# Nanobody design against a HEPN AbiU2-like protein

The target was a HEPN AbiU2-like domain-containing protein from Gammaproteobacteria.

Target sequence: MEKKNKLSVDEIVESMLSSVCETSNSERVWRVLIDPVMHLEFKTQFNMYSSFMLTTSRSTFATLLMGLSRISDDQNNSMSIPKLLELAESDSNSVEIEELRHKYSDLNKTWQSLKHIRHNVYAHISANTTEFSAFERAGVTPNDLTEAANVTKEIVLSVYDLLGYDSAPYKNLHVDAKLDLQKLFRNLKAGRDVRLSGA

Starting nanobody, numbered sequentially along the chain: QVQLQESGGGLVQPGGSLRLSCAASGSTFSIALTGWYRQAPGKQRELVAAIRTGGTTHYADSVKGRFTISRDNAKNTVYLQMNSLKPEDTAVYYCTADNRWEPIEYWGQGTQVTVSS

The predicted pose of the binder on its target:
């Protein structure tokens, strides 16, 4: 059974690339929803649609945590960054792979904080103050999670290149969440201003 | 949960000064931005000033040069120094705080500022 279903390193990197891209896009949406500058400019719109904004924030944050937890899971024998680097290493790329190992290990504080909450993330227990408190006790900030999403995407893309594939399409592909939300809110604000001026 | 308590409001003559305080309690490490909004009778609530945890400040055009927002981290308190007060500054002033992890905001109950001779 296992031999018949074992994925090649090429299939693993393709799967992980999809996962880190989805994780990165979820991180971008989550970050715009908590951005203080957005809240200063669009306070009314955030308040008027607060249930939607909060639900969307919690969903994208859960996707971010699930993605980061999976790629850092010591017990995930086929889909973690350390395992990917082990499977991709050859005599011809050993220096580059070791550099990627260092980039990964530089985030160890973040990986350790995720390890403490990994059971709750996999069980799909609602994100709430428990997870935020765990990060805050560990000194992990929203910026640390952003860096983890960015660096892990960079690592998987680098492995993709080392295996002879072209990562350029994925480097240029991203969700422009801030621009999209600004456009939405400006339209909503303009519509509200028109209705109130006609009153 | 974060609780915000405003103080320092009152009656002052035009040209005078007041200092508003906003003391935060509870999960204060969860705050990314603290600010002041004001609402005059029959008017919409408007931004006055805000300060980010990193110290960056923002001001409404109508108060620039007259109002200064600042923070005392040891006391978990944000101040609004209001100088050269005008009758147009008369309003209820509300302290607000934005959560750093979620799009949740907290509001104080407000403090009255009246500028009149």
């Amino acid at each position: 059974m296992e031999k018949k279903n074992k994925l090649s390193v090429d299939e693993i990197v393709e799967s992980m690339l999809s996962s880190v891209c989805e994780t990165s896009n979820s991180e971008r949406v989550w970050r715009v929803l908590i951005d203080p500058v957005m809240h200063l400019e669009f306070k009314t719109q955030f308040n008027m649609y607060s249930s939607f904004m909060l639900t969307t924030s919690r969903s994208t944050f859960a996707t971010l945590l699930m993605g980061l937890s999976r790629i850092s899971d010591d017990q995930n024998n086929s889909m973690s960054i350390p395992k990917l680097l082990e499977l991709a290493e050859s005599d011809s790329n050993s220096v580059e792979i070791e550099e990627l190992r260092h980039k990964y290990s530089d985030l160890n504080k973040t990986w350790q904080s995720l390890k403490h909450i990994r059971h709750n993330v996999y069980a799909h227990i609602s994100a709430n103050t428990t997870e935020f408190s765990a990060f805050e006790r560990a000194g992990v900030t929203p910026n640390d999670l952003t860096e983890a999403a960015n660096v892990t995407k960079e690592i998987v893309l680098s492995v993709y290149d080392l295996l002879g594939y072209d990562s350029a399409p994925y480097k240029n592909l991203h969700v422009d969440a801030k621009l999209d939300l600004q456009k939405l809110f400006r339209n909503l604000k303009a519509g509200r201003d028109v209705r109130l001026s006609g009153a | 949960q974060v609780q915000l308590q405003e103080s320092g409001g009152g009656l002052v003559q035009p040209g005078g000064s007041l200092r508003l305080s906003c003391a935060a309690s509870g999960s204060t490490f969860s705050i990314a931005l603290t600010g002041w909004y004001r609402q005059a009778p029959g008017k919409q609530r408007e931004l006055v000033a805000a300060i980010r945890t990193g110290g960056t400040t923002h001001y409404a055009d109508s108060v620039k040069g007259r109002f200064t927002i600042s923070r005392d981290n040891a006391k978990n308190t944000v101040y609004l120094q209001m100088n050269s007060l005008k009758p147009e500054d008369t309003a209820v002033y509300y302290c607000t705080a934005d959560n750093r992890w979620e799009p949740i905001e907290y509001w104080g109950q407000g403090t009255q500022v009246t500028v009149s001779s």

All structures and binding effects described here were computed, and none was measured.

## CDR1 beside the target's E136

In round 1, the replacement S30→F in the binder's CDR1 was predicted to impair binding. Serine had only grazed the target's E136, whereas phenylalanine lay against T129, F132, S133 and E136. Elsewhere, binder R100 gained a salt bridge to E136, but binder W101 stopped packing against that residue and binder D98 left the target's H39. The ring may have added surface contact at the cost of disturbing CDR3.

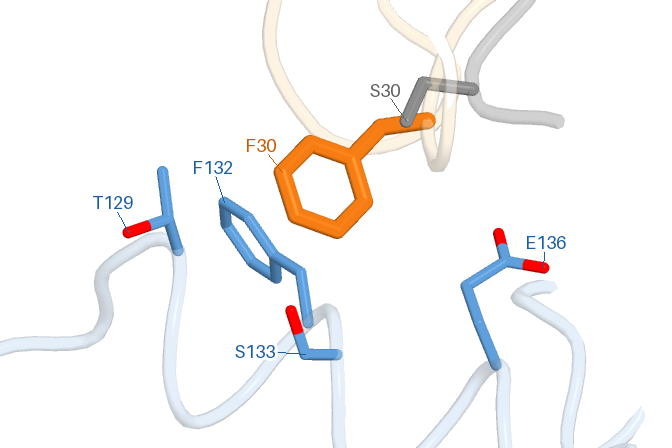
S30→F with target T129, F132, S133 and E136, showing the old side chain in gray, the new one in orange and target residues in blue. These views use one predicted model apiece and draw its polar contacts as dashes; a bond that most other predictions lack is treated as absent in the text.

## CDR3 and its surroundings on the target helices

Round 2 combined D98→F and E102→N in CDR3, and predicted binding was greatly impaired. D98 had formed a salt bridge with the target's K43, and E102 another with R58. Phenylalanine packed against target P36, H39 and L40, while asparagine made only glancing contacts. Binder W101 also lost its backbone hydrogen bond to target W30. Removing both acids from a basic surface was a plausible cause, though their separate costs were unknown.

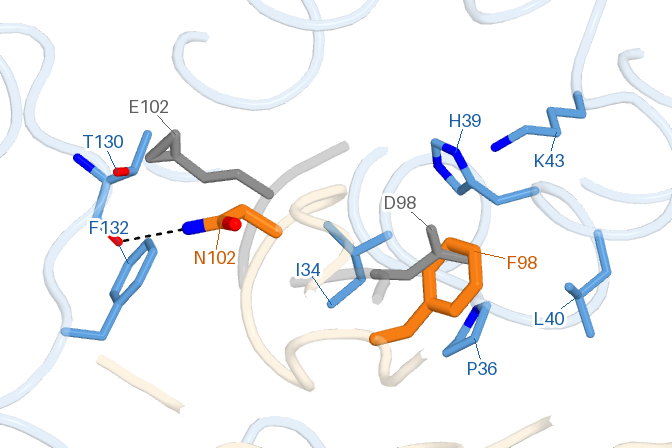
D98→F and E102→N with target residues including P36, H39, L40, K43 and F132.

W101→I, alone in round 3, was predicted to impair binding severely. The CDR3 tryptophan had nestled among the target's W30, F61, F132, F135, E136, T141, P142 and L145, with a backbone hydrogen bond to W30 and another hydrogen bond to E136. With isoleucine, no reliable binding position emerged. This aromatic pocket probably needed the broad indole ring, which a smaller branched side chain could neither fill in for nor match as a hydrogen-bond donor.

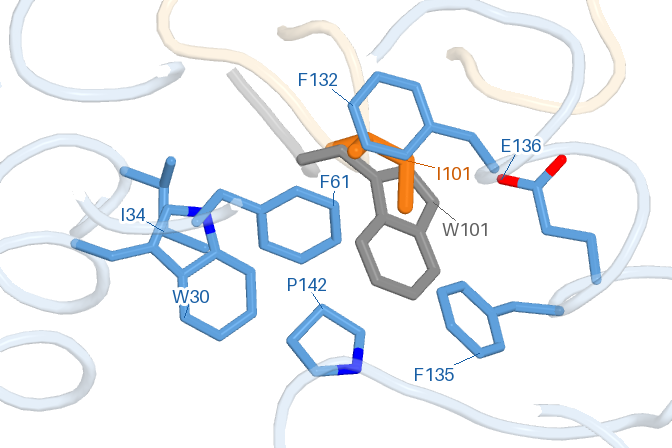
W101→I laid onto the earlier design's pose, with target residues including W30, F61, F132 and F135.

Round 4 paired W101→I with A32→F in CDR1, and was also predicted to impair binding severely. Alanine had lightly brushed the target's P36, but the variant could not be placed on the target with confidence. Since W101→I had done the same alone, this showed only that the added phenylalanine did not compensate.

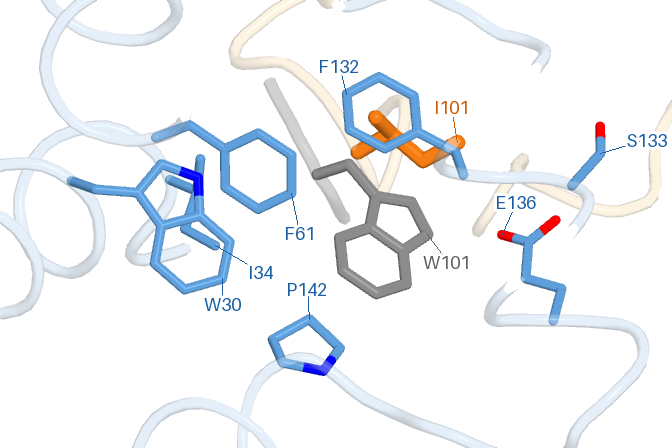
W101→I laid onto the earlier design's pose, with target residues including W30, I34, F61 and F132.

For round 5, binder L33→P in CDR1 brought a large predicted impairment of binding. Leucine had covered the target's P36 and L40, and proline kept no consistent contact. Binder H58 also came away from L40, and the D98 salt bridge to K43 disappeared. Proline likely both uncovered this hydrophobic patch and constrained the backbone next to it.

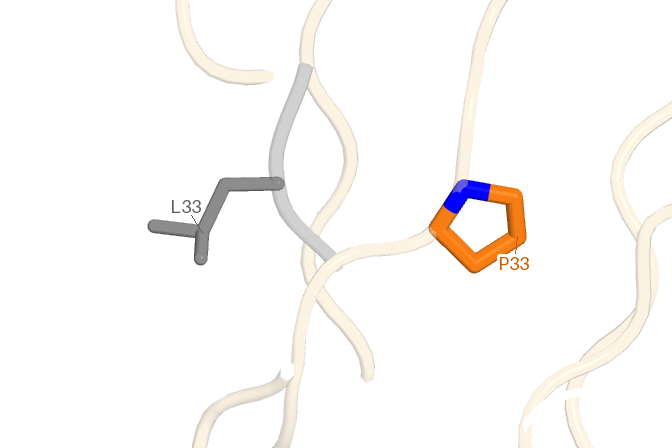
Binder L33→P, with the old binder laid onto the new pose and no target residue close enough to be drawn.

In round 6, D98→Q and R100→Y in CDR3 were together predicted to impair binding greatly. Glutamine stayed against the target's H39 and exchanged the K43 salt bridge for a hydrogen bond to the backbone of I34. Tyrosine rested on target P142, which arginine had scarcely reached. Binder E105 lost its hydrogen bond to target N47. Weaker polar contacts around K43 and N47 may have contributed, but neither replacement was tested alone.

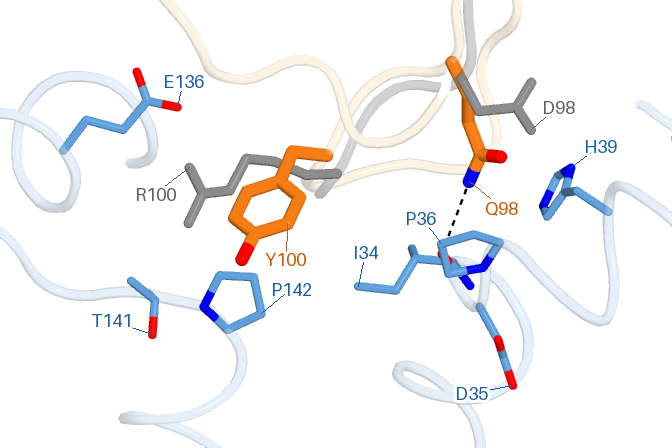
D98→Q and R100→Y with target residues including I34, H39, E136 and P142.

## The P36 and L40 patch and the pocket rim

Round 7 made the single replacement R52→L in CDR2, which was predicted to improve binding. Arginine had made only faint contact with the target's P36 and V37, while leucine packed against P36. A compact nonpolar side chain probably suited these hydrophobic residues better than a long charged one. Although binder D98 lost its contact with H39, this variant became the best design so far.

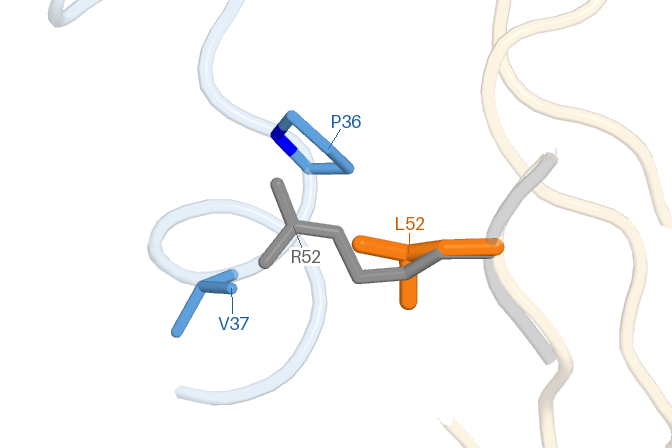
R52→L with target P36 and V37.

Adding F29→S in CDR1 and D98→L in CDR3 in round 8 was predicted to improve binding further. Serine hydrogen-bonded to the target's E136, which phenylalanine had only skimmed in the preceding design. Leucine gave up the K43 salt bridge and settled on P36 and H39, while binder E105 lost its hydrogen bond to N47. Each new side chain seemed to match its surroundings, one polar and one nonpolar, but the credit could not be divided. Both were carried forward, showing that an acid at 98 was not essential to the prediction.

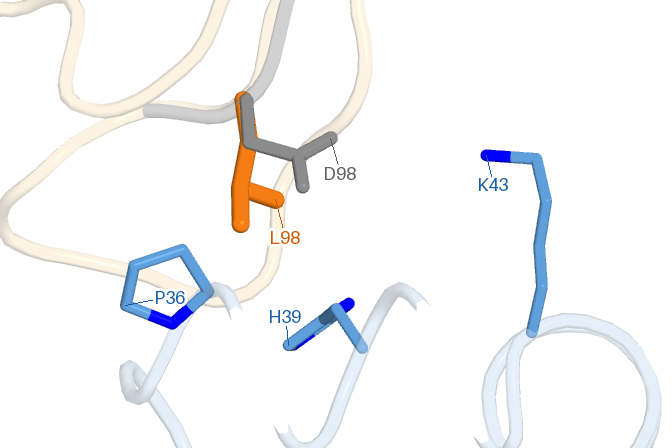
D98→L with target P36, H39 and K43.

Predicted binding was essentially unchanged by R100→Q in round 9. Arginine had sat loosely near the target's I34, E136, T141 and P142, at the rim of the tryptophan pocket. Glutamine hydrogen-bonded to E136 and packed on P142, yet these closer contacts brought no clear benefit, and it was not retained at this stage.

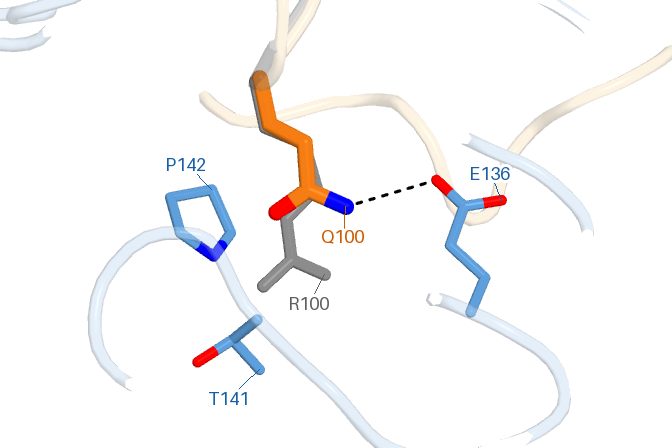
R100→Q with target E136, T141 and P142.

Round 10 tried A32→G in CDR1 with H58→I in CDR2, and predicted binding stayed about level. Glycine lost alanine's faint contact with target P36. Histidine had packed on target L40, whereas isoleucine only brushed V37 and L40, and binder A50 also left L40. Meanwhile binder E105 gained hydrogen bonds to H39 and N47. The gains and losses may have offset each other, and the best design so far stood.

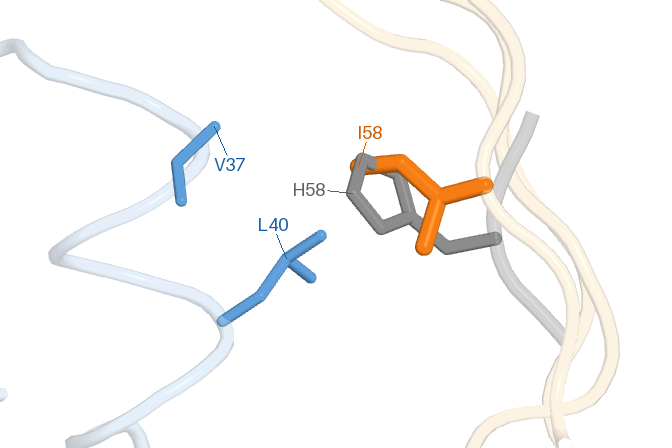
H58→I with target V37 and L40.

H58→I and R100→Q, brought together in round 11, were predicted to improve binding. Glutamine again engaged the target's E136 and P142, and isoleucine again made little contact with L40. Framework Y37 of the binder packed on L40 as A50 withdrew, and binder E105 hydrogen-bonded to H39 and N47. Neither replacement had helped in its earlier round, so the gain may have required both, or A32→G may have masked a benefit of H58→I. The pair joined the best design so far.

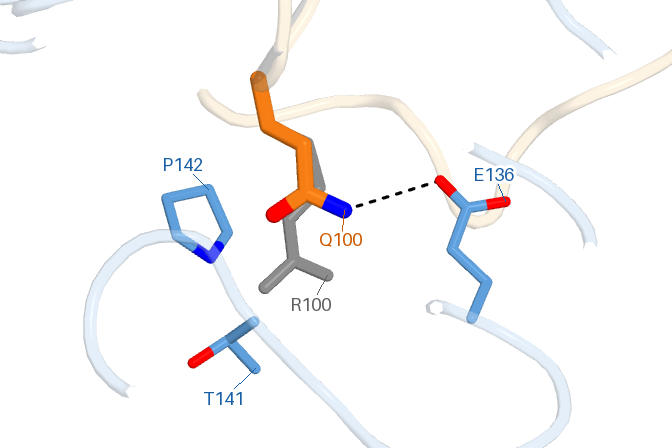
R100→Q with target E136, T141 and P142.

## CDR3 around the target's H39, K43 and R58

Round 12 introduced A32→G and L98→Y, with a large predicted impairment of binding. Glycine again lacked a stable contact. Tyrosine kept leucine's contacts with target P36 and H39, added I34, and hydrogen-bonded to the backbone of the target's L33. However, binder E105 lost its hydrogen bonds to both H39 and N47. A32→G had been tolerated in round 10, so the bulky ring was the likelier cause, though it was not isolated.

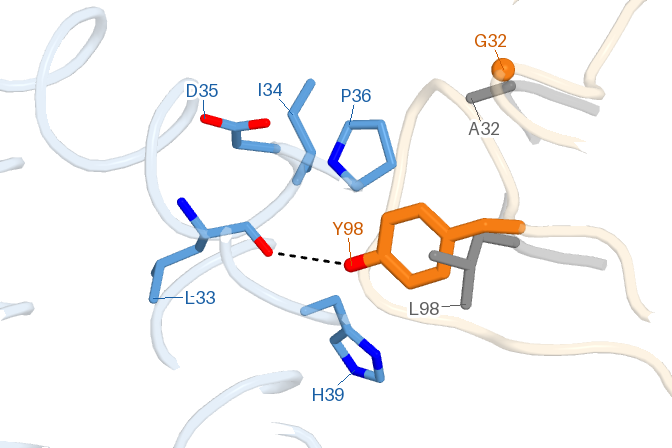
A32→G and L98→Y with target L33, I34, D35, P36 and H39.

Shortening a CDR3 acid with E105→D in round 13 was predicted to impair binding. Glutamate had formed a salt bridge with the target's K43 and hydrogen bonds with H39 and N47. Aspartate kept the salt bridge and packed on K43, but lost both hydrogen bonds. With the charge conserved, the result suggested that glutamate's extra methylene was needed to reach all three partners.

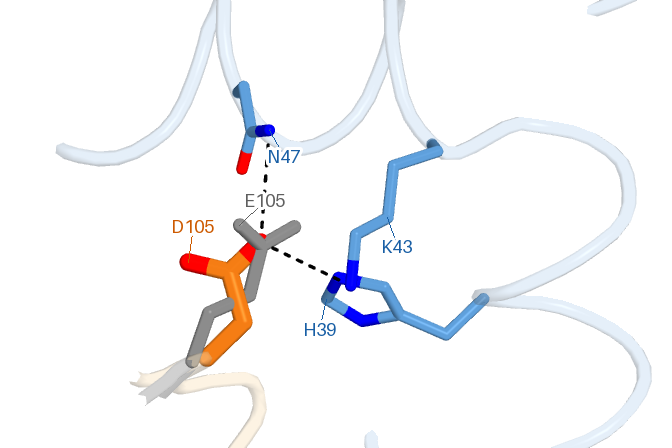
E105→D with target H39, K43 and N47.

Round 14 combined L98→I and E102→Q, which were predicted to impair binding. Isoleucine preserved the contacts with target P36 and H39 and added L40. Glutamine hydrogen-bonded to target S57 and the backbone of R58, but gave up the R58 salt bridge and the contact with L54. Binder P103 also came off target M53. As in round 2, a neutral residue at 102 accompanied a setback, which pointed to the charge pair, although position 98 changed both times too.

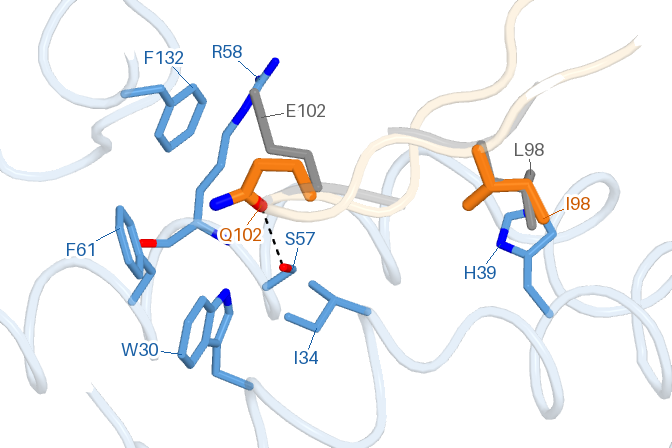
L98→I and E102→Q with target residues including H39, S57, R58 and F132.

In round 15, S30→Y in CDR1 and I104→R in CDR3 were predicted to impair binding. Unlike the barely engaged serine, tyrosine packed on target F132 and E136 and hydrogen-bonded to the backbone of S133. Arginine replaced isoleucine's hydrophobic contact with target L54 and put a positive charge near R58. Binder Y37 left L40, and E105 lost its bond to N47. Repulsion was a plausible cause, but the ring could also have contributed, given round 1.

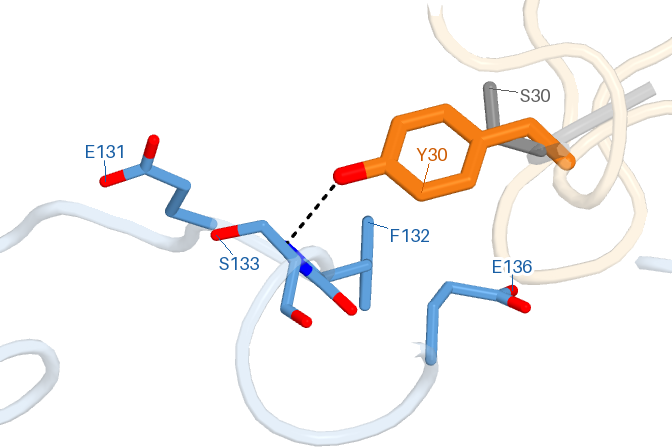
S30→Y with target E131, F132, S133 and E136.

## What this target wants from a binder

The best design overall came from round 11 and carried F29→S, R52→L, H58→I, D98→L and R100→Q. Its interface was modelled with confidence, and its binding was predicted to be greatly improved over the start.

Final sequence: QVQLQESGGGLVQPGGSLRLSCAASGSTSSIALTGWYRQAPGKQRELVAAILTGGTTIYADSVKGRFTISRDNAKNTVYLQMNSLKPEDTAVYYCTALNQWEPIEYWGQGTQVTVSS

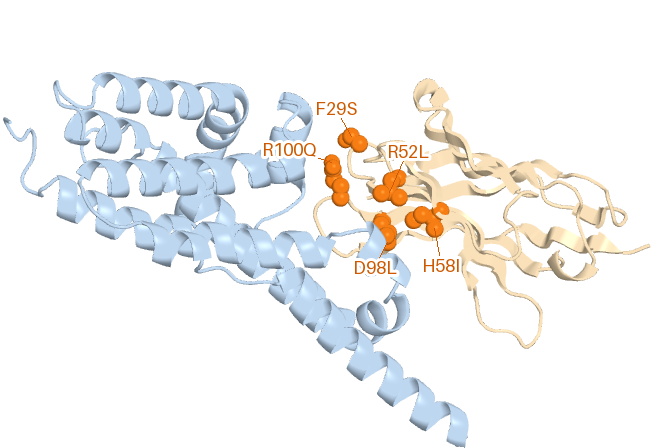
The whole final complex, with the target in pale blue, the binder in pale orange and side chains that differ from the start as orange spheres.

The predictions favored a CDR3 anchored by W101 in the target's aromatic pocket of W30, F61, F132 and F135. They favored glutamate at binder 105, long enough to reach H39, K43 and N47, and probably at 102, opposite R58. Between these acids, binder P103 and I104 provided nonpolar contact around target L54.

Around the target's P36 and L40, the predictions favored aliphatic side chains: leucine at binder 33 and 52 and, with less direct evidence, at 98, supported by framework Y37 and L47. Binder S29 and Q100 offered neutral hydrogen-bond donors to target E136, though they, like I58, helped only as part of a pair.

The predictions argued against isoleucine at binder 101, proline at 33, aspartate at 105 and an aromatic ring at 30. From combined replacements, they also cautioned against aromatics at 98, neutral amides at 102 and a positive charge at 104. Extra contacts were a poor guide when they came at the expense of those CDR3 already made.